Engineer: The target is a DUF2147 domain-containing protein from Pseudomonadota, or possibly one domain of it: MTSLPSRLCAVACAAGLALPAFAQSMSPVGAWNTIDDETKKVKSMVRITEKDGVLSGTVEKIVDPAKQDSKCDECAGDDPRKGKPVIGMTILTDLKKESDTVWSGGKILDPNNGKSYNAKVTVIDGGRKLEMRGSILFIGRTQTWVRAE

The starting design is a 66-residue minibinder: QEEEEENVSKEEVIEAAKELVKHLKGGPFGSWFSEDMFENLIKFMRKVLSDEEYEELLDWMRRELQ

The predicted pose of the binder on its target:
Amino acid sequence: MTSLPSRLCAVACAAGLALPAFAQSMSPVGAWNTIDDETKKVKSMVRITEKDGVLSGTVEKIVDPAKQDSKCDECAGDDPRKGKPVIGMTILTDLKKESDTVWSGGKILDPNNGKSYNAKVTVIDGGRKLEMRGSILFIGRTQTWVRAE
Amino acid sequence: QEEEEENVSKEEVIEAAKELVKHLKGGPFGSWFSEDMFENLIKFMRKVLSDEEYEELLDWMRRELQ
């Protein structure tokens, strides 16, 4: 008759670091890091907010120390953003929900050249990433932004 | 990329080139979208234009955007 060997389990219940599992939002609302294509580093942070089902986005931070005082000098003369600081500027406007993951019909300003583009965003990667598409007609580019924590 | 696989005609590509030039003319280059949008347009131009048409349109765009 063999008894079950009992190994000494003197370890108290593991203080398992039970980090809470955060449910990642599939909404574009929140803070997003933009990525510089050349350096692959975070370039800026844009915060997307919602009012009455319409999304807007504001530049909260710029990483480059030399650009902290950047202004939209190239904005059109009748644009109220002309000559205003880029930090604090609303650059993304008029996004409305199109589907579970897509918001569209918006505009995004490029404060470097003062030009606006049609904007569409798609939330991907379980809410961790956002595809920002700026376009004129069928010609466009999509940037991937990473949710900031 | 989904947008780059769209079927477009020669006339649509020429119109898009003119609209992009008009949108960017007189402004700085190298902004968030403009360089990549230009590269995107070049891809469509190569797909639907002859070598002669491609070089002629590209030269025109270069002159307008100086």

How does it sit on the target?

Analyst: It has no reliable placement. All structures and binding outcomes here are computed predictions, not measurements.

Engineer: The first candidate is p.Glu3Arg + p.Leu20Val, in the binder's opening loop and first helix, with no established contacts. Does it raise, lower or preserve binding?

Analyst: It raises predicted binding and becomes the current lead. Arg3 lies against target Phe138, and Val20 against target Ile136 and Ile139. A compact, branched side chain plausibly suits this hydrophobic patch, though either swap could be responsible.

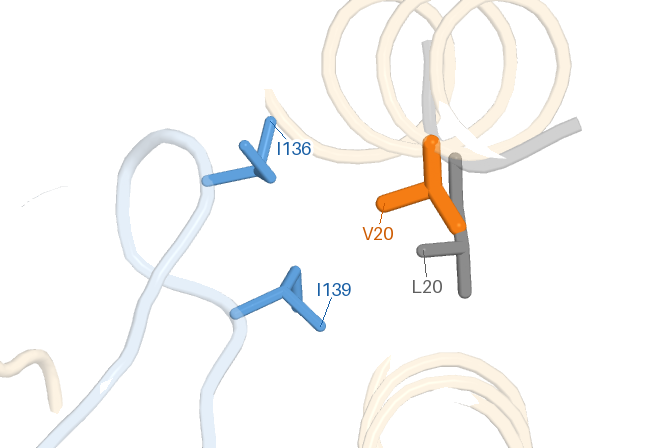
The p.Leu20Val swap by target Ile136 and Ile139, with the old side chain gray, the new one orange and target residues blue. Dashes in these pictures mark polar contacts in a single prediction; the text counts only contacts that most of the models share.

Engineer: Take p.Glu19Phe + p.Leu41Phe. Glu19 in the first helix rests on target Leu137, and Leu41 in the second on target Ile139. How does binding shift, if at all?

Analyst: Sharply downward in the prediction, with no dependable pose. The patch is hydrophobic, but one or both rings may be too bulky.

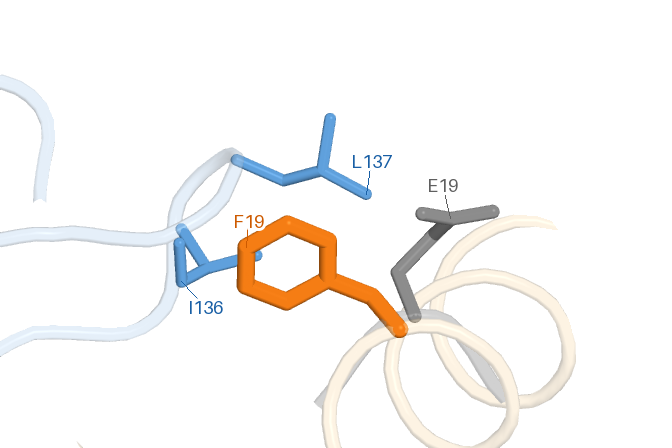
The p.Glu19Phe variant overlaid on the earlier pose, by target Ile136 and Leu137.

Engineer: In p.Ser31Gly + p.Glu39Arg, loop residue Ser31 hydrogen-bonds to target Asp110 and Asn113, while second-helix Glu39 has no lasting contact. Would it bind better or worse?

Analyst: Better, as modelled, so both swaps carry forward. Gly31 only grazes target Asp110 and Asn112, and Arg39 makes no lasting contact either. However, backbone hydrogen bonds appear from binder Lys25 to target Lys115 and binder Gly30 to target Asn113. Glycine may let the loop settle, though the charge reversal could also contribute.

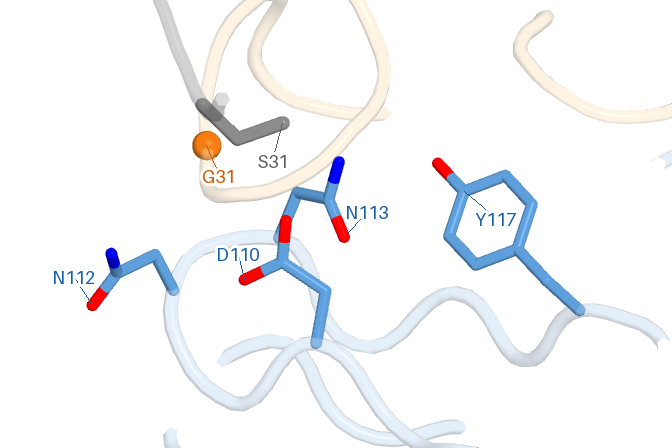
The p.Ser31Gly swap near target Asp110, Asn112 and Asn113.

Engineer: Consider p.His23Gln + p.Trp32Glu. First-helix His23 packs against target Lys115, Tyr117 and Ile136, with backbone-mediated hydrogen bonds to Lys115 and Ser116. Second-helix Trp32 covers target Ile91, Asp110 and Pro111, with backbone bonds to Asp110 and Gln143. What happens to binding?

Analyst: The prediction lowers it. Gln23 keeps the Lys115 bond and Ile136 contact but loses Tyr117 and Ser116. Glu32 bonds to Asp110 and Gln143 and forms a salt bridge with target Lys43. Binder Glu15 gains packing on target Leu137, while Lys25 loses its bond. The new contacts apparently fail to repay the lost ring packing.

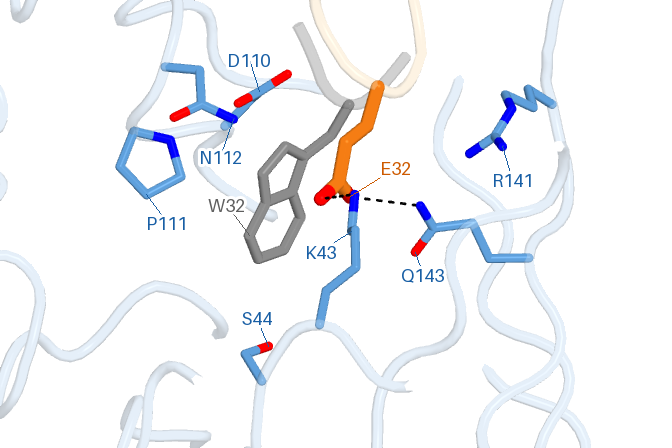
The p.Trp32Glu swap near target Lys43, Asp110, Pro111 and Gln143.

Engineer: Both swaps in p.Phe33Leu + p.Phe44Trp are in the second helix. Phe33 nestles among target Ile108, Tyr117, Gly134, Arg141 and Gln143, and Phe44 meets target Phe138 and Ile139. Which way does binding shift?

Analyst: Far downward, by prediction, and the placement becomes uncertain. Leucine may underfill its site, tryptophan may crowd its own, or both.

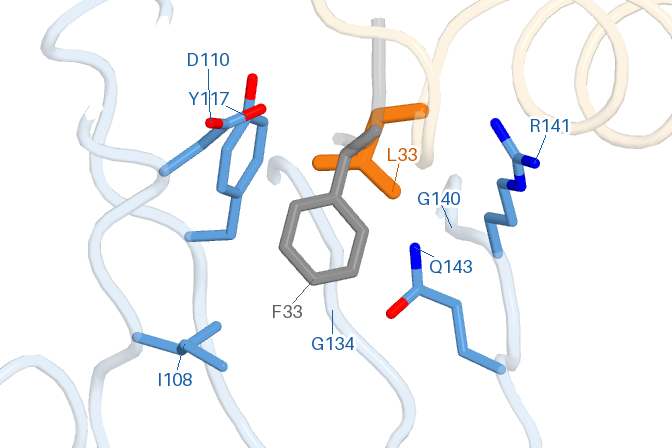
The p.Phe33Leu swap among target Ile108, Tyr117, Gly134, Arg141 and Gln143.

Engineer: In the first helix, Glu12 brushes target Phe138, and Ala16 sits against Phe138 and Ile139. Better or worse after p.Glu12Lys + p.Ala16Asp?

Analyst: Much worse, the model suggests, with no settled pose. Burying aspartate against hydrophobic side chains is a likely cost, although Lys12 may share the blame.

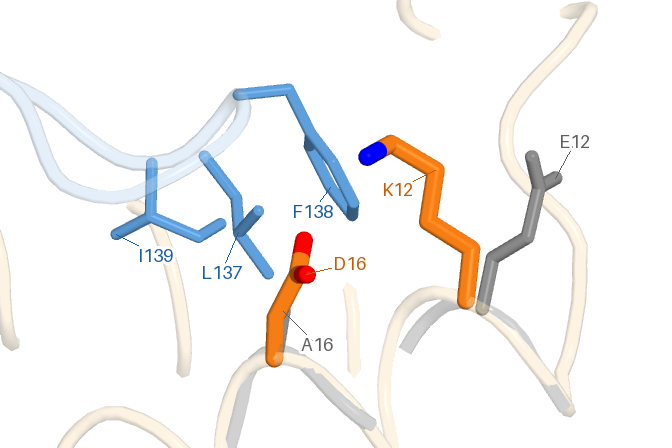
The p.Glu12Lys + p.Ala16Asp variant overlaid on the earlier pose, by target Leu137, Phe138 and Ile139.

Engineer: Terminal Gln1 skims target Leu137 and Phe138, and Phe44 lies on Phe138 and Ile139. Does p.Gln1Asn + p.Phe44Tyr raise, lower or preserve binding?

Analyst: It lowers predicted binding. Tyr44 keeps the same partners, but Asn1 has none. Binder Arg3 leaves Phe138, and binder Met37 leaves target Gly140. Those losses may matter more than the added hydroxyl.

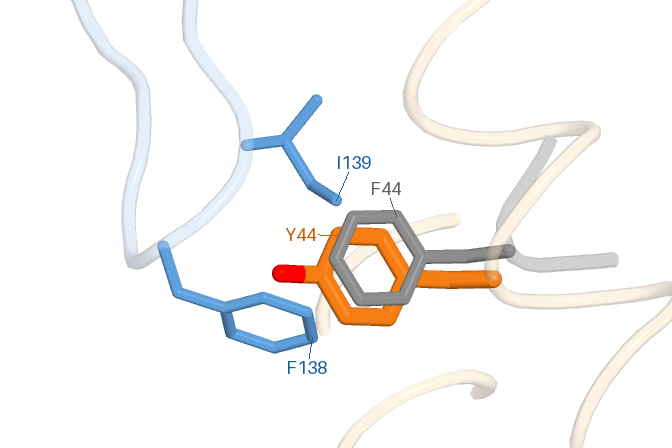
The p.Phe44Tyr swap beside target Phe138 and Ile139.

Engineer: The p.Glu2Leu + p.Lys25Ala candidate changes loop residues. Glu2 packs and forms a salt bridge with target Arg133, and Lys25 has its backbone bond to target Lys115. Any shift?

Analyst: Downward, as computed. Ala25 keeps the bond, but Leu2 cannot pair with arginine and loses contact, a plausible cost. The Arg3 and Met37 contacts just mentioned disappear here too.

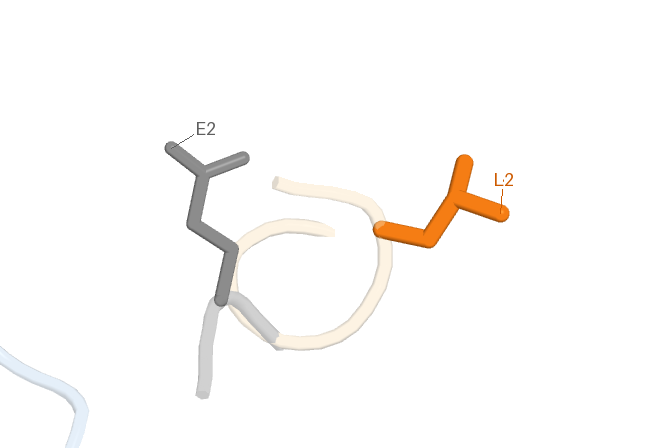
The p.Glu2Leu swap, with the old binder overlaid on the new pose and no target residue near enough to draw.

Engineer: With Gln1 skimming target Leu137 and Phe138, and Phe44 on Phe138 and Ile139, would p.Gln1Tyr + p.Phe44Met bind better or worse?

Analyst: Worse, in the model. Tyr1 finds no stable partner, and Met44 reaches only Phe138. Binder Glu2 and Arg3 also lose their packing. A ring at 44 may span the patch better than a flexible chain.

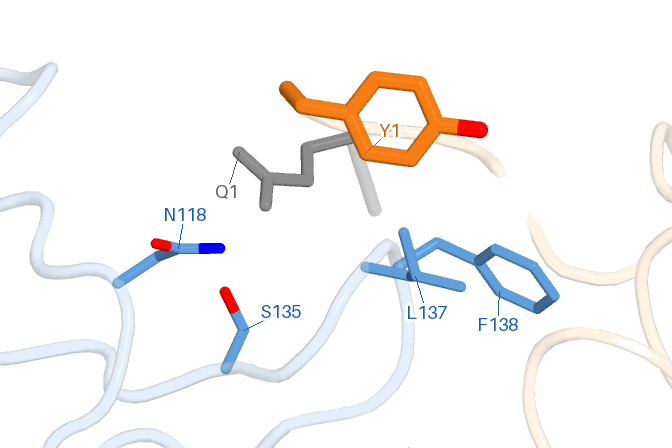
The p.Gln1Tyr swap near target Ser135, Leu137 and Phe138.

Engineer: Glu19 rests on target Leu137, and Phe33 fills the site around target Ile108 and Tyr117. What does p.Glu19Asp + p.Phe33Met do to binding?

Analyst: It greatly lowers predicted binding, leaving no trustworthy pose. Aspartate offers less carbon chain for packing, and methionine lacks a flat face. Either could matter.

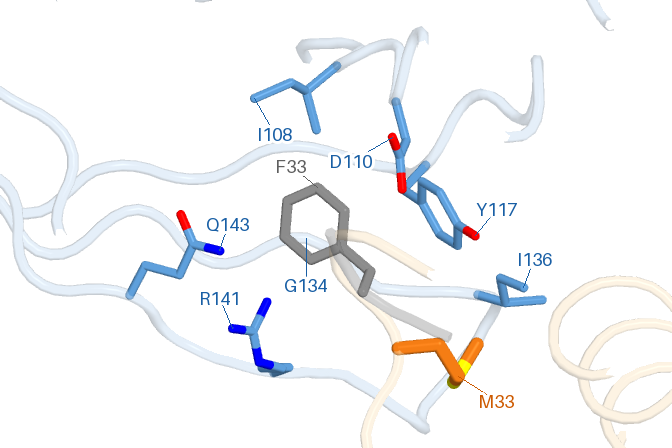
The p.Phe33Met swap among target Ile108, Tyr117, Gly134 and Arg141.

Engineer: For p.Glu15Ala + p.Phe33Tyr, first-helix Glu15 just reaches target Leu137, and Phe33 occupies that same site by Ile108 and Tyr117. How does binding shift?

Analyst: Steeply downward, by prediction. Ala15 still grazes Leu137, but Tyr33 retains only target Tyr117 and Gly134. Binder Trp32 trades its Ile91 packing and Asp110 bond for packing on target Arg141 and Gln143, and Lys25 loses its bond. The site may have no room for a hydroxyl, though this swap isn't isolated.

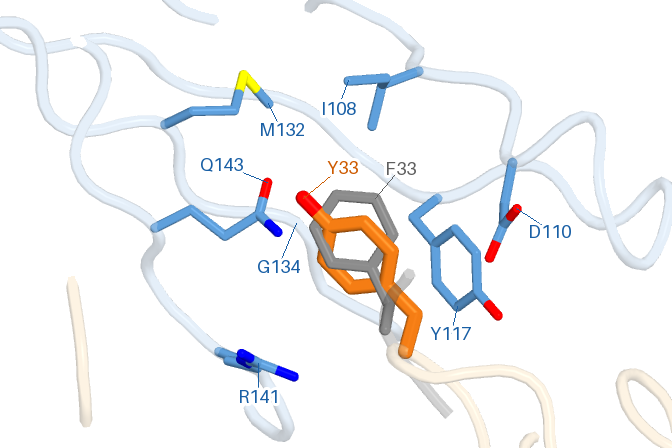
The p.Phe33Tyr swap among target Ile108, Tyr117, Met132 and Gly134.

Engineer: Arg3 lies on target Phe138, and Lys25 bonds to target Lys115. Better or worse with p.Arg3Asn + p.Lys25Arg?

Analyst: Worse, as modelled. Asn3 loses contact, perhaps being too short, and Arg25 hardly reaches Lys115 despite keeping the charge. Binder Glu2 and Met37 lose their packing on target Arg133 and Gly140, respectively.

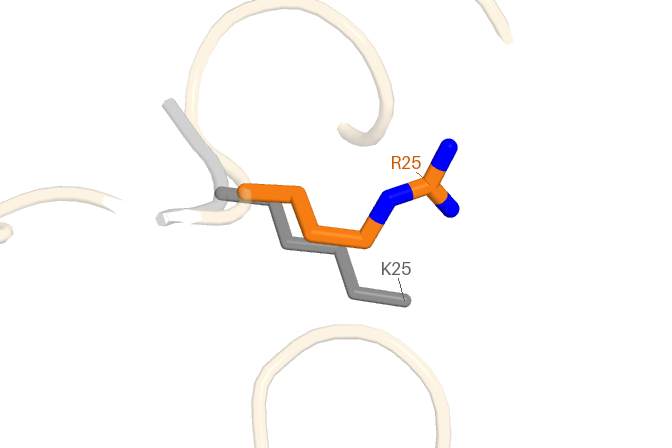
The p.Lys25Arg swap, with no target residue near enough to draw.

Engineer: Glu2 pairs with target Arg133, and Lys25 with target Lys115 through the backbone. Does p.Glu2Val + p.Lys25Leu raise, lower or preserve binding?

Analyst: It lowers predicted binding greatly, and no clear pose remains. Valine, like leucine, cannot make the salt bridge, but the contacts don't explain why this drop is larger.

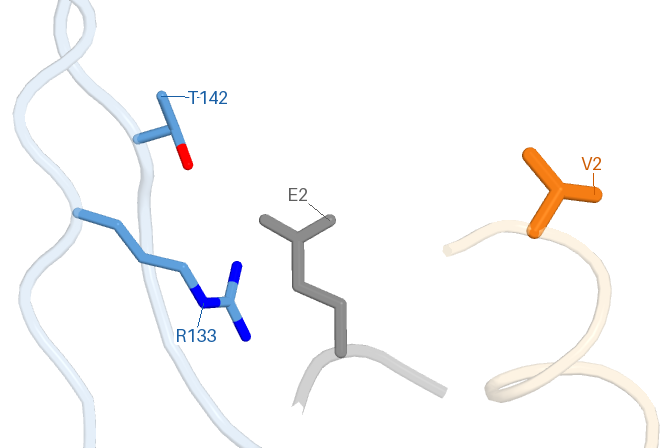
The p.Glu2Val variant overlaid on the earlier pose, by target Arg133 and Thr142.

Engineer: Arg3 touches target Phe138, while His23 lies along target Lys115, Ser116, Tyr117 and Ile136. Any shift with p.Arg3Glu + p.His23Phe?

Analyst: A large predicted drop, without a reliable pose. Phenylalanine keeps a ring but cannot hydrogen-bond through it. Position 3 also reverts to the starting glutamate, so the cause is ambiguous.

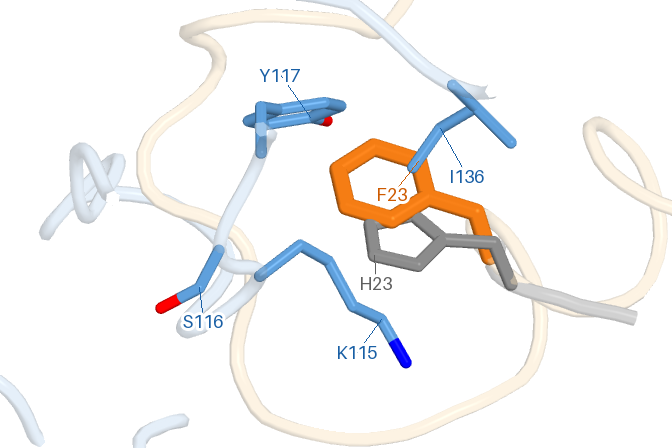
The p.His23Phe variant overlaid on the earlier pose, by target Lys115, Ser116, Tyr117 and Ile136.

Engineer: Trp32 covers target Ile91, Asp110 and Pro111 and bonds to Asp110 and Gln143. Second-helix Met37 meets target Tyr117, Ile136, Ile139 and Gly140. Better or worse after p.Trp32Pro + p.Met37Ile?

Analyst: Better, by prediction, making this the current lead. Pro32 rests on target Arg141, and Ile37 adds target Ser135 to methionine's partners. Binder Gly26 gains a backbone bond to target Lys115, while Val20 and Leu41 leave Ile139. Proline may steady the helix start, and isoleucine may fit more snugly. Tryptophan's packing is evidently dispensable in this pairing.

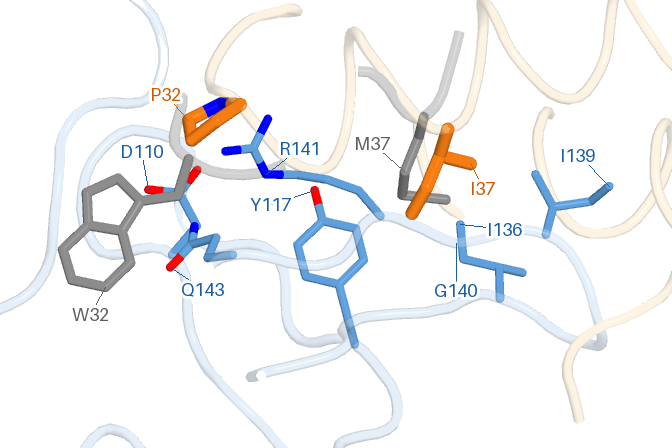
The p.Trp32Pro + p.Met37Ile swaps near target Tyr117, Ile136, Ile139, Gly140 and Arg141.

Engineer: Take p.Asp36Gly + p.Phe44Tyr + p.Arg62Met. Second-helix Asp36 packs and forms a salt bridge with target Arg141, but is near target Asp37. Phe44 lies on target Phe138 and Ile139, and third-helix Arg62 has no lasting contact. What happens to binding?

Analyst: The prediction raises it, and all three swaps stay. Gly36 only brushes Arg141, Tyr44 keeps its partners, Met62 makes no lasting contact, and Pro32 gains target Gln143. Relieving repulsion from Asp37 may outweigh the lost salt bridge. Tyr44 appears in both a losing and a winning candidate, so its own effect is unresolved.

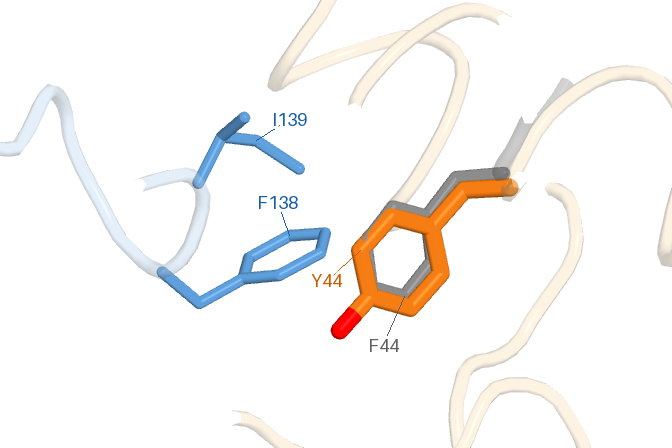
The p.Phe44Tyr swap against target Phe138 and Ile139.

Engineer: Which design is best overall?

Analyst: That one, with a confidently modelled interface and far better predicted binding than the start: QEREEENVSKEEVIEAAKEVVKHLKGGPFGGPFSEGIFRNLIKYMRKVLSDEEYEELLDWMMRELQ

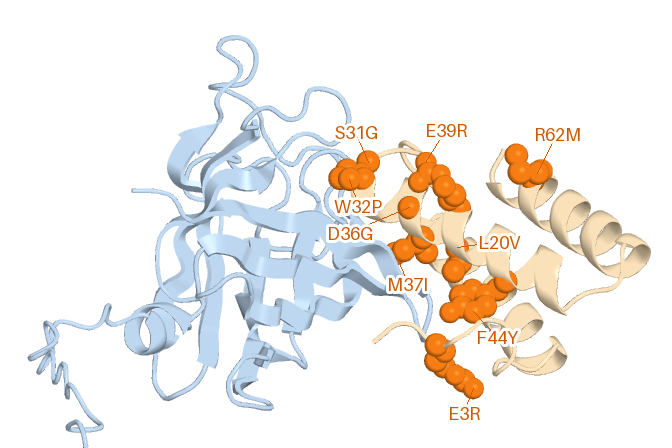
The final complex, with the target pale blue, the binder pale orange and side chains that differ from the start as orange spheres.

Engineer: What does this target want from a binder?

Analyst: The predictions favor hydrophobic cover for target Ile136 through Ile139. That comes from compact binder residues Val8, Ala16, Val20 and Ile37, along with Leu41, the carbon chain of Glu19, and phenylalanine or tyrosine at 44. Binder Phe33 fills the site by target Ile108 and Tyr117, with Pro32 beside it on target Gln143.

They also favor well-placed polar contacts: binder His23 bonding to target Lys115 and Ser116, backbone bonds from binder Lys25 and Gly26 to Lys115 and from Gly30 to target Asn113, binder Asn40 to the backbone of target Gly140, and acidic Glu2 opposite target Arg133.

They lean against replacing Phe33 or His23, removing the charge at 2, putting charge at 16, adding bulky rings at 19 and 41, and possibly placing an acid near target Asp37. Since every candidate combines swaps, each single-position preference remains an inference.